Q: The target is a Roadblock/LAMTOR2 domain-containing protein from Gemmatimonadota: MTPPVSESARTLFATAIGEAEQTALLLDSSGAPLAGSYIDHRGRDISDEIGAALSGVSTEVSRSMRLLSIGRWTAVVVETDAATIALAPAAEDAVVLLASSSTVPLGLVRRVLTRSVALAINWMRGRV

The starting design is an 83-residue minibinder: EEDEREELIRILREGGFPRIRITFVGEEDGKKKGIKGIEFRITSHMSVEEIIDRIFRGGSKPAAKALLKLLKIIAFFREAEED

Structure prediction before any mutation:
Amino acid sequence: MTPPVSESARTLFATAIGEAEQTALLLDSSGAPLAGSYIDHRGRDISDEIGAALSGVSTEVSRSMRLLSIGRWTAVVVETDAATIALAPAAEDAVVLLASSSTVPLGLVRRVLTRSVALAINWMRGRV
Amino acid sequence: EEDEREELIRILREGGFPRIRITFVGEEDGKKKGIKGIEFRITSHMSVEEIIDRIFRGGSKPAAKALLKLLKIIAFFREAEED
């Protein structure tokens, strides 16, 4: 009874990512993958594990932004030596996760994130 | 909450001592309104517990909780690269 993510949903972010060393995933408020995919180095789809780890993150970020008085949440970016992770709200409490190699310039990460959010919002409006 | 703290401690011990920078981006009236960057410099002499305490004390608790969730994703990256 748990439907798999369709092939068109799995590739939703392909045009935004292009050839960049990045991957993108759309998660609902409970962390369930709605679109995109996260394939590890061994070829396994670990989207469910990623989503479970991020369950409730939109609420935590929104609350943080309100307490800090810095407006409506549009992105959170975490940069490390290993990777850059970017997170942004889509419709409702869904979130877009963009994981990027640390070698990808931050400007490109931001542009791909913006395009991915637009793709996610349009895709979510078109669902039946 | 303590389970996530212990898991973060384990991740940091196994993954070494990464440099972490966090940027929160906000918008009001269609323009970027607020940006807050938090950067931690970690040394080899600092215990993992001290690093966690600084994260929780140095930022607001909601921001620290969001960071904890995001650092779990970085741990998935590091496990995938270990071989």
């Amino acid at each position: 009874m748990t439907p798999p993510v369709s092939e068109s949903a799995r590739t939703l972010f392909a045009t935004a990512i292009g050839e960049a060393e990045q991957t993108a995933l759309l998660l609902d408020s409970s962390g369930a993958p709605l679109a995109g995919s996260y394939i590890d180095h061994r070829g396994r789809d670990i989207s469910d594990e990623i989503g479970a780890a991020l369950s409730g993150v939109s609420t935590e970020v929104s609350r943080s932004m309100r307490l800090l008085s810095i407006g409506r949440w549009t992105a959170v970016v975490v940069e490390t030596d290993a990777a850059t992770i970017a997170l942004a709200p889509a419709a409702e409490d869904a979130v877009v996760l963009l994981a990027s190699s640390s070698t990808v310039p931050l400007g490109l990460v931001r542009r791909v994130l913006t395009r991915s959010v637009a793709l996610a919002i349009n895709w979510m409006r078109g669902r039946v | 909450e303590e389970d996530e703290r212990e898991e973060l401690i384990r991740i940091l011990r196994e993954g070494g001592f990464p440099r972490i920078r966090i940027t929160f981006v906000g918008e009001e009236d269609g323009k970027k309104k607020g940006i807050k960057g938090i950067e931690f410099r970690i040394t080899s002499h600092m215990s993992v517990e001290e690093i966690i305490d600084r994260i929780f004390r140095g930022g607001s608790k909601p921001a620290a909780k969001a960071l904890l969730k995001l650092l779990k994703i970085i741990a998935f990256f590091r496990e995938a690269e270990e071989d």

How does it sit?

A: All structures and effects here come from a model's assessment of the predicted interface, with nothing measured. The binder's first strand, from Arg21 to Glu27, pairs backbone to backbone with the target's Arg72 to Glu79. Its third helix lies across the target's helical residues Ile50, Leu54 and Val57 and its strand residues Val78 and Ile85. This design is the first baseline.

Q: The binder's Phe24 rests on target Met65 and Val76, while its Lys69 touches Val57 and hydrogen-bonds to the Ser55 backbone. True or false: F24Q/K69R and the baseline bind about equally?

A: False; the mutant is predicted to bind worse and has no reliable placement. Polar glutamine may suit that greasy patch poorly, though either mutation could be responsible.

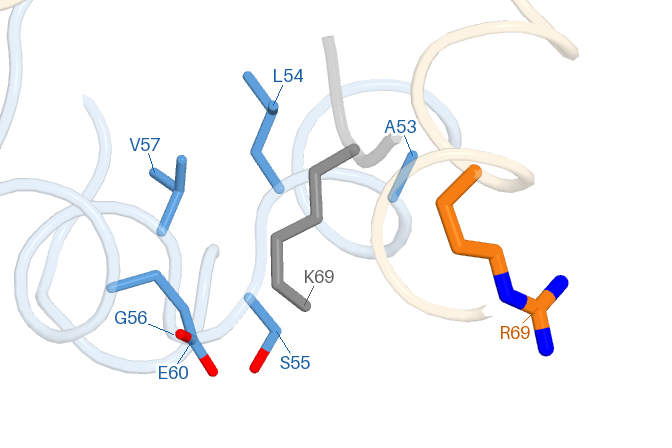
K69R laid onto the earlier pose near target Ser55, Val57 and Glu60, with the old side chain gray, the new one orange and target residues blue. Throughout, dashed lines are the polar contacts of just the one model drawn; the text goes by what most predictions agree on, which may be fewer bonds.

Q: The binder's Lys33 grazes target Ile70, and its Ile73 sits against Ile50 and Leu54. Can I order K33H/I73T without losing binding?

A: Yes, predicted binding holds steady. His33 meets target Ile70, and Thr73 touches Tyr38 and Ile50. Contacts gained and lost elsewhere may cancel out. The baseline stays.

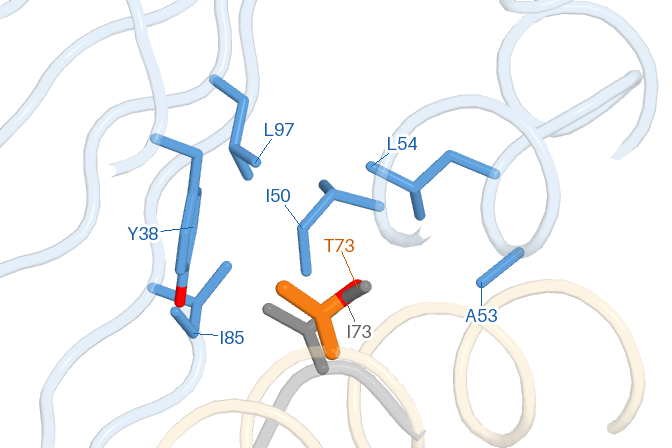
I73T beside target Tyr38, Ile50 and Leu54.

Q: The binder's Thr23 pairs with the backbone of target Val77, Ala66 brushes Glu60 and Val61, and Phe77 contacts Tyr38, Ile85 and Ala99. How does binding shift with T23W/A66R/F77L?

A: Downward, in the prediction, with no trustworthy pose. Tryptophan and arginine are much larger than the residues they replace, so crowding is plausible.

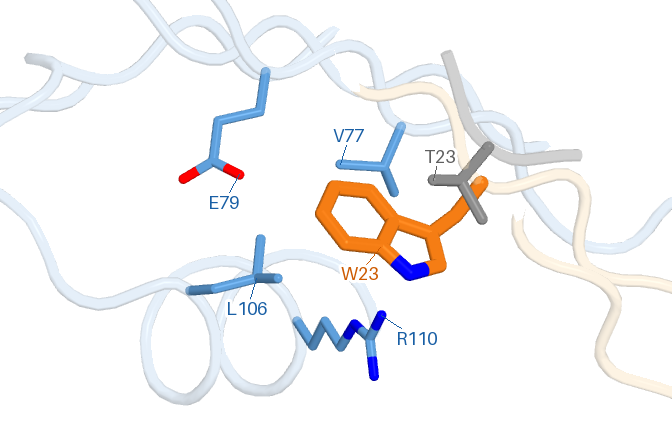
T23W near target Val77, Glu79 and Arg110.

Q: The binder's Gly34 skims target Ile70, and its Leu70 leans on Val78. Does G34T/L70F hurt binding?

A: No, predicted binding is essentially unchanged. Thr34 makes no lasting contact, while Phe70 spreads over target Val57, Val76, Val78 and Leu87. This hydrophobic hollow apparently accepts a ring, but the pair brings no net gain.

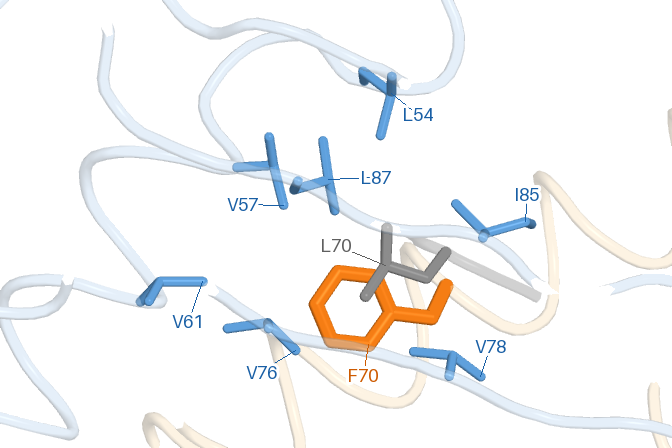
L70F among target Val57, Val76, Val78 and Leu87.

Q: The binder's Phe77 lies against target Tyr38, Ile85 and Ala99, and Asp83 forms a salt bridge with Arg42. Does F77L/D83E retain, exceed or fall short of baseline binding?

A: It is predicted to retain it. Leu77 touches target Tyr38 and Ile50, and Glu83 makes a backbone hydrogen bond to Arg42. Neither ring nor salt bridge seems essential, which points to T23W or A66R in the earlier triple mutant.

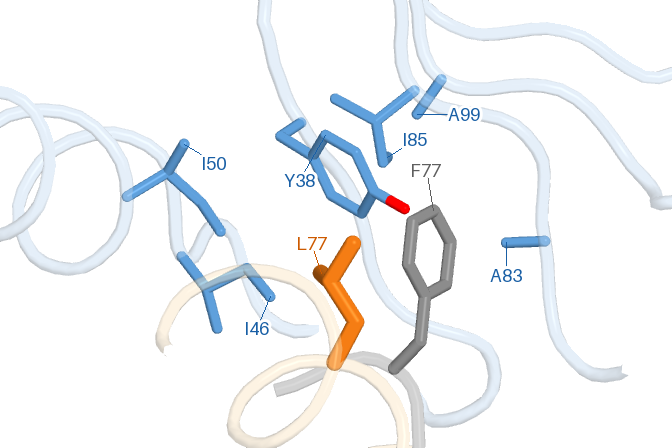
F77L near target Tyr38, Ile50 and Ile85.

Q: Next to Phe77, the binder's Phe76 covers target Glu49 and Ile50. True or false: F76I/F77I binds about as well as the baseline?

A: False; it is predicted to bind better and becomes the baseline. Ile76 keeps only Glu49, and Ile77 only Tyr38, so the contacts don't explain the gain. Perhaps compact side chains in this pair let the helix settle more comfortably.

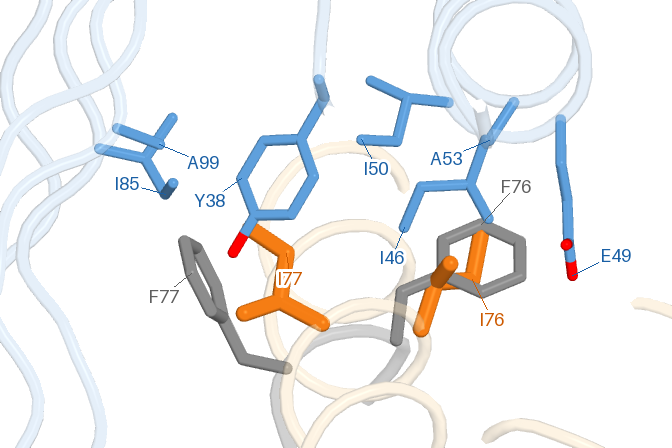
F76I/F77I near target Tyr38, Glu49 and Ile50.

Q: The binder's Leu67 grazes target Val78, Lys69 touches Leu54 and Val57 and bonds to the Ser55 backbone, and Leu71 has no steady partner. Can I safely order L67D/K69L/L71V?

A: No, predicted binding drops, and the pose shifts. Leu69 meets target Val61, while Asp67 and Val71 make no stable contact. Binder Pro62 also loses its backbone bond to target Ser64. Removing lysine's hydrogen bond or placing a charge near hydrophobic Val78 could each be costly.

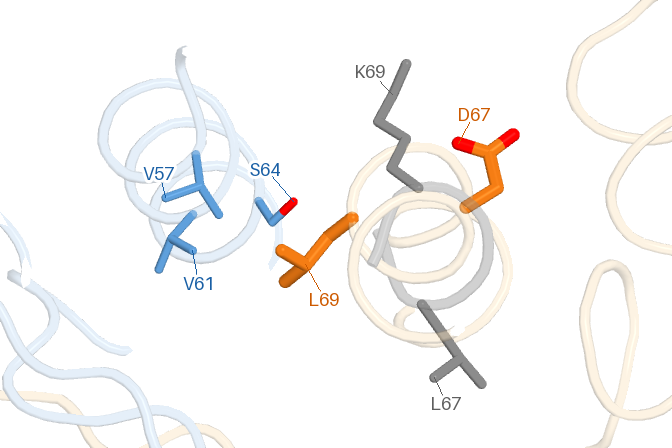
K69L/L67D near target Val57, Val61 and Ser64, with the old binder laid onto the new pose.

Q: The binder's Lys33 touches target Ile70, Gly34 brushes it, and Arg78 contacts Ala82. How does binding shift with K33E/G34R/R78K?

A: In the model, it doesn't. Glu33 only skims target Thr74, Arg34 skims Ile70, and Lys78 keeps Ala82. These look like peripheral positions with room for different charges.

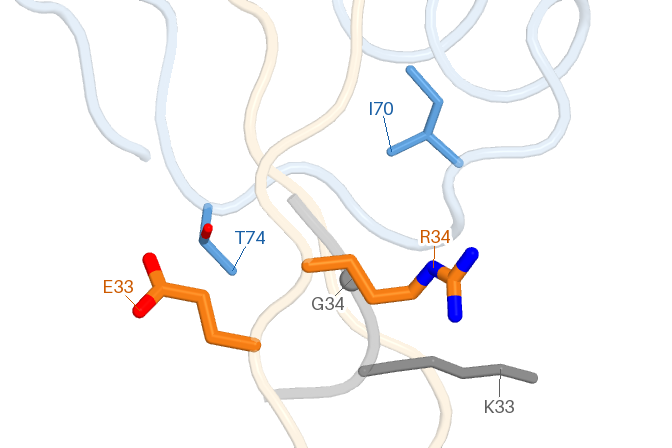
K33E/G34R near target Ile70 and Thr74, with the old binder laid onto the new pose.

Q: The binder's Lys69 still reaches target Leu54, Ser55 and Val57, and Leu71 has no regular contact. Does K69A/L71K hurt?

A: Yes, it is predicted to weaken binding. Ala69 keeps only Val57, and Lys71 finds no partner. Arginine, leucine and alanine at 69 all appear in poorer mutants, suggesting that lysine's particular reach and amine tip matter, although none is tested alone.

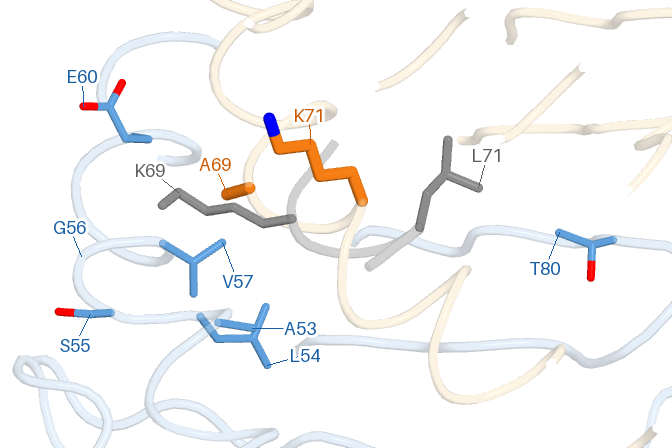
K69A/L71K with target Leu54, Ser55, Val57 and Thr80.

Q: The binder's Lys33 rests on target Ile70, and Asp83 now makes a backbone hydrogen bond to His41. Does K33E/D83N retain, exceed or fall short of baseline binding?

A: It retains it, by prediction. Glu33 loses steady contact, and Asn83 bonds to target Arg42 instead. A backbone bond needs no charged side chain, which may explain the tolerance.

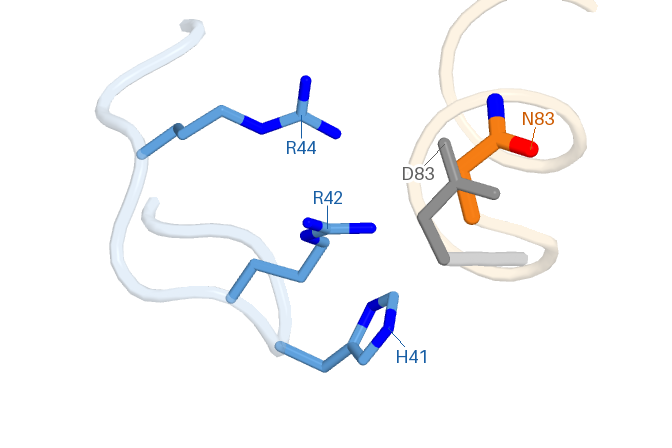
D83N beside target His41, Arg42 and Arg44.

Q: The binder's Lys65 lies against target Glu60, and its Leu70 against Val78. True or false: K65I/L70I and the baseline bind about equally?

A: False; predicted binding improves, and this is the new baseline. Ile65 stays on Glu60, while binder Ile70 reaches target Ile85 and Leu87 as well as Val78. Its branched shape may fit the hollow well, since phenylalanine's broader contact came with no gain. K65I could also contribute.

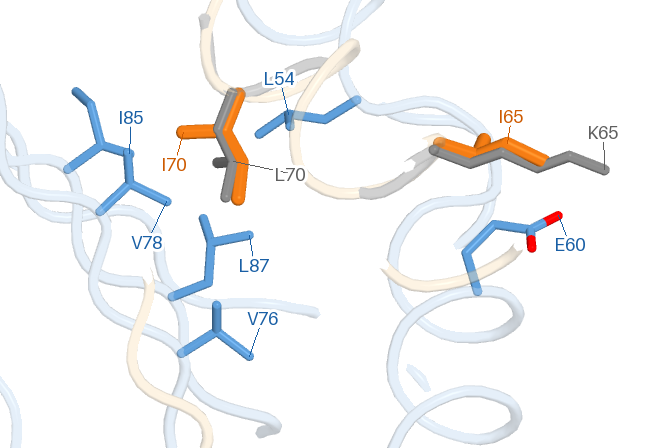
L70I/K65I with target Glu60, Val78, Ile85 and Leu87.

Q: The binder's Ile65 touches target Glu60, and Glu82 just brushes His41. Can I order I65L/E82A without losing binding?

A: Yes, binding is expected to hold. Leu65 and Ala82 keep those same contacts, so exact shape seems unimportant at either site.

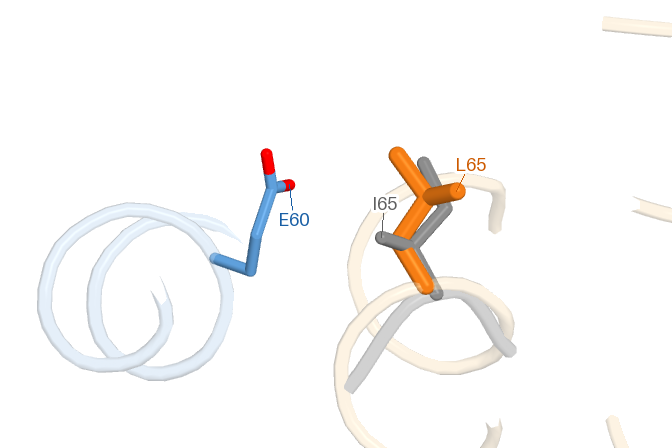
I65L beside target Glu60.

Q: The binder's Val25 pairs with the backbone of target Thr74 and Ala75, and Leu67 now rests on Val78. How does binding shift with V25I/L67Y?

A: It is predicted to shift downward. Ile25 preserves the pairing, but Tyr67 loses Val78. That makes L67Y the likelier cause, consistent with the poorer mutant carrying aspartate there, though V25I isn't cleared.

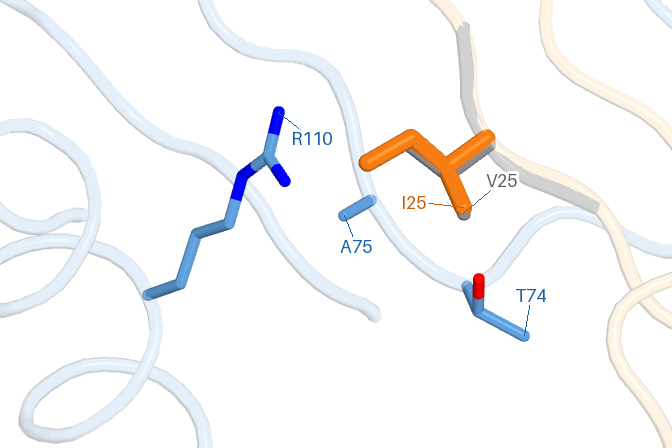
V25I near target Thr74, Ala75 and Arg110.

Q: The binder's Ala63 makes a backbone hydrogen bond to target Ser64, and Ile73 contacts Ile50 and Leu54. Does A63E/I73V hurt?

A: No, it helps greatly in the prediction and becomes the baseline. Glu63 keeps the bond and lies against target Ser64 and Leu68. Val73 adds Ile85, and binder Glu81 gains a hydrogen bond to His41. Valine may seat the helix more snugly. Similarly sized threonine came with no gain, so a fully nonpolar group may matter, or Glu63 may supply the benefit.

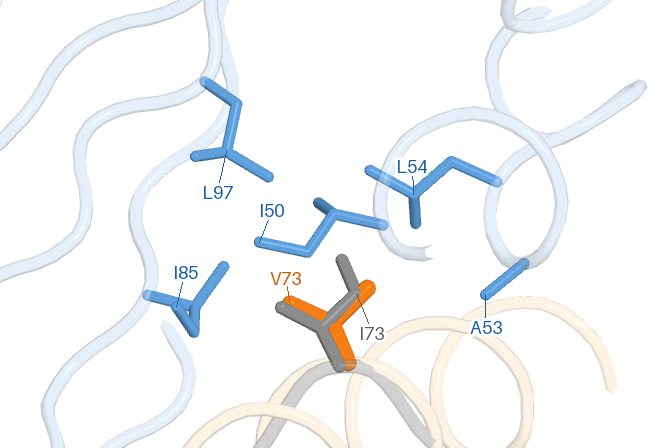
I73V among target Ile50, Leu54, Ile85 and Leu97.

Q: The binder's Thr23 pairs with target Val77, and Asp83 has its backbone bond to His41. Does T23S/D83N retain, exceed or fall short of baseline binding?

A: It is predicted to fall short. Ser23 keeps the pairing and Asn83 switches to Arg42, so the contacts offer little explanation. D83N was tolerated earlier, making T23S the suspect: threonine's branched side chain favors a strand more than serine's does.

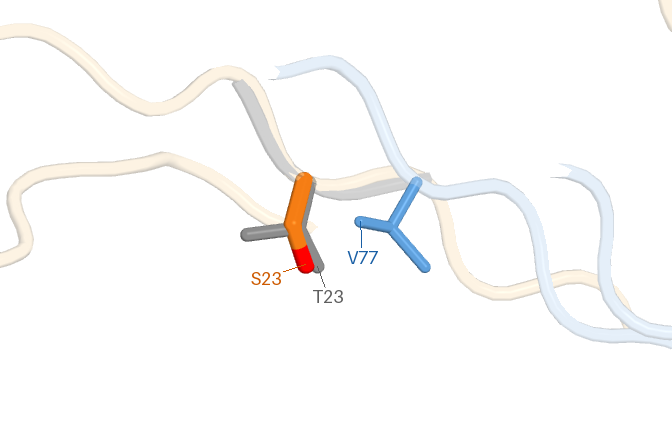
T23S beside target Val77.

Q: In a binder loop, Phe17 touches target Thr80 and Pro18 touches Asp81, while Asp83 bonds to His41 at the chain's end. True or false: F17L/P18R/D83N binds about as well as the baseline?

A: False; it is predicted to bind better and is carried forward. Leu17 keeps Thr80, Arg18 makes a backbone hydrogen bond to Asp81, and Asn83 bonds to Arg42. Binder Val73 also reaches target Leu97, though Glu81 loses its His41 bond. Replacing proline frees a backbone NH and puts positive charge near an aspartate, a plausible benefit, but no mutant isolates it.

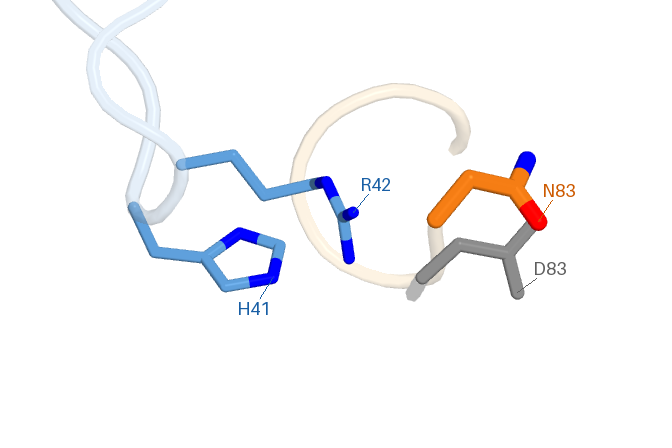
D83N beside target His41 and Arg42.

Q: Which design is best overall?

A: That last mutant, carrying F17L/P18R/A63E/K65I/L70I/I73V/F76I/F77I/D83N. It has a confidently modelled interface and is predicted to bind far better than the start.

Its sequence is: EEDEREELIRILREGGLRRIRITFVGEEDGKKKGIKGIEFRITSHMSVEEIIDRIFRGGSKPEAIALLKILKVIAIIREAEEN

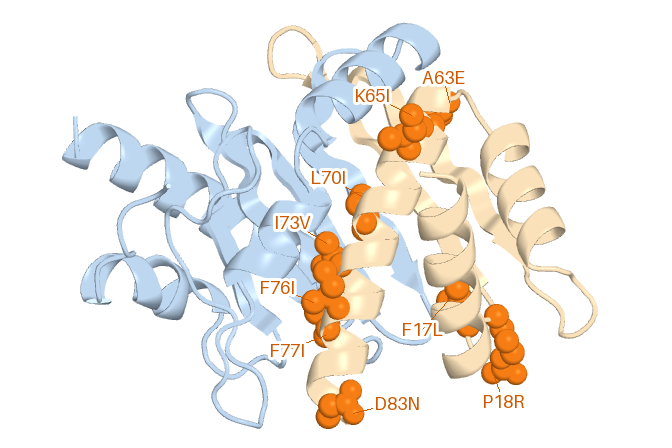
The whole final complex, with the target pale blue, the binder pale orange and side chains that differ from the start as orange spheres.

Q: What does this target want from a binder?

A: The predictions favor a strand paired along the target's Arg72 to Glu79, keeping the binder's branched Thr23 and Val25, with hydrophobic Phe24 against target Met65 and Val76. On the helix, they favor compact aliphatic side chains: binder Ile70, Val73 and Ile74 over the target's Ile50, Leu54, Val78 and Ile85, with Ile76 and Ile77 alongside and Leu67 retained.

Around that core, they favor binder Lys69 reaching the target's Ser55 backbone, Glu63 by Ser64, and Arg18 by Asp81. Binder positions 33, 34, 65, 78, 82 and 83 look permissive.

They discourage replacing Lys69, putting serine or tryptophan at 23, glutamine at 24, arginine at 66, or aspartate or tyrosine at 67. Because the mutations always come in groups, each single-position preference remains an inference.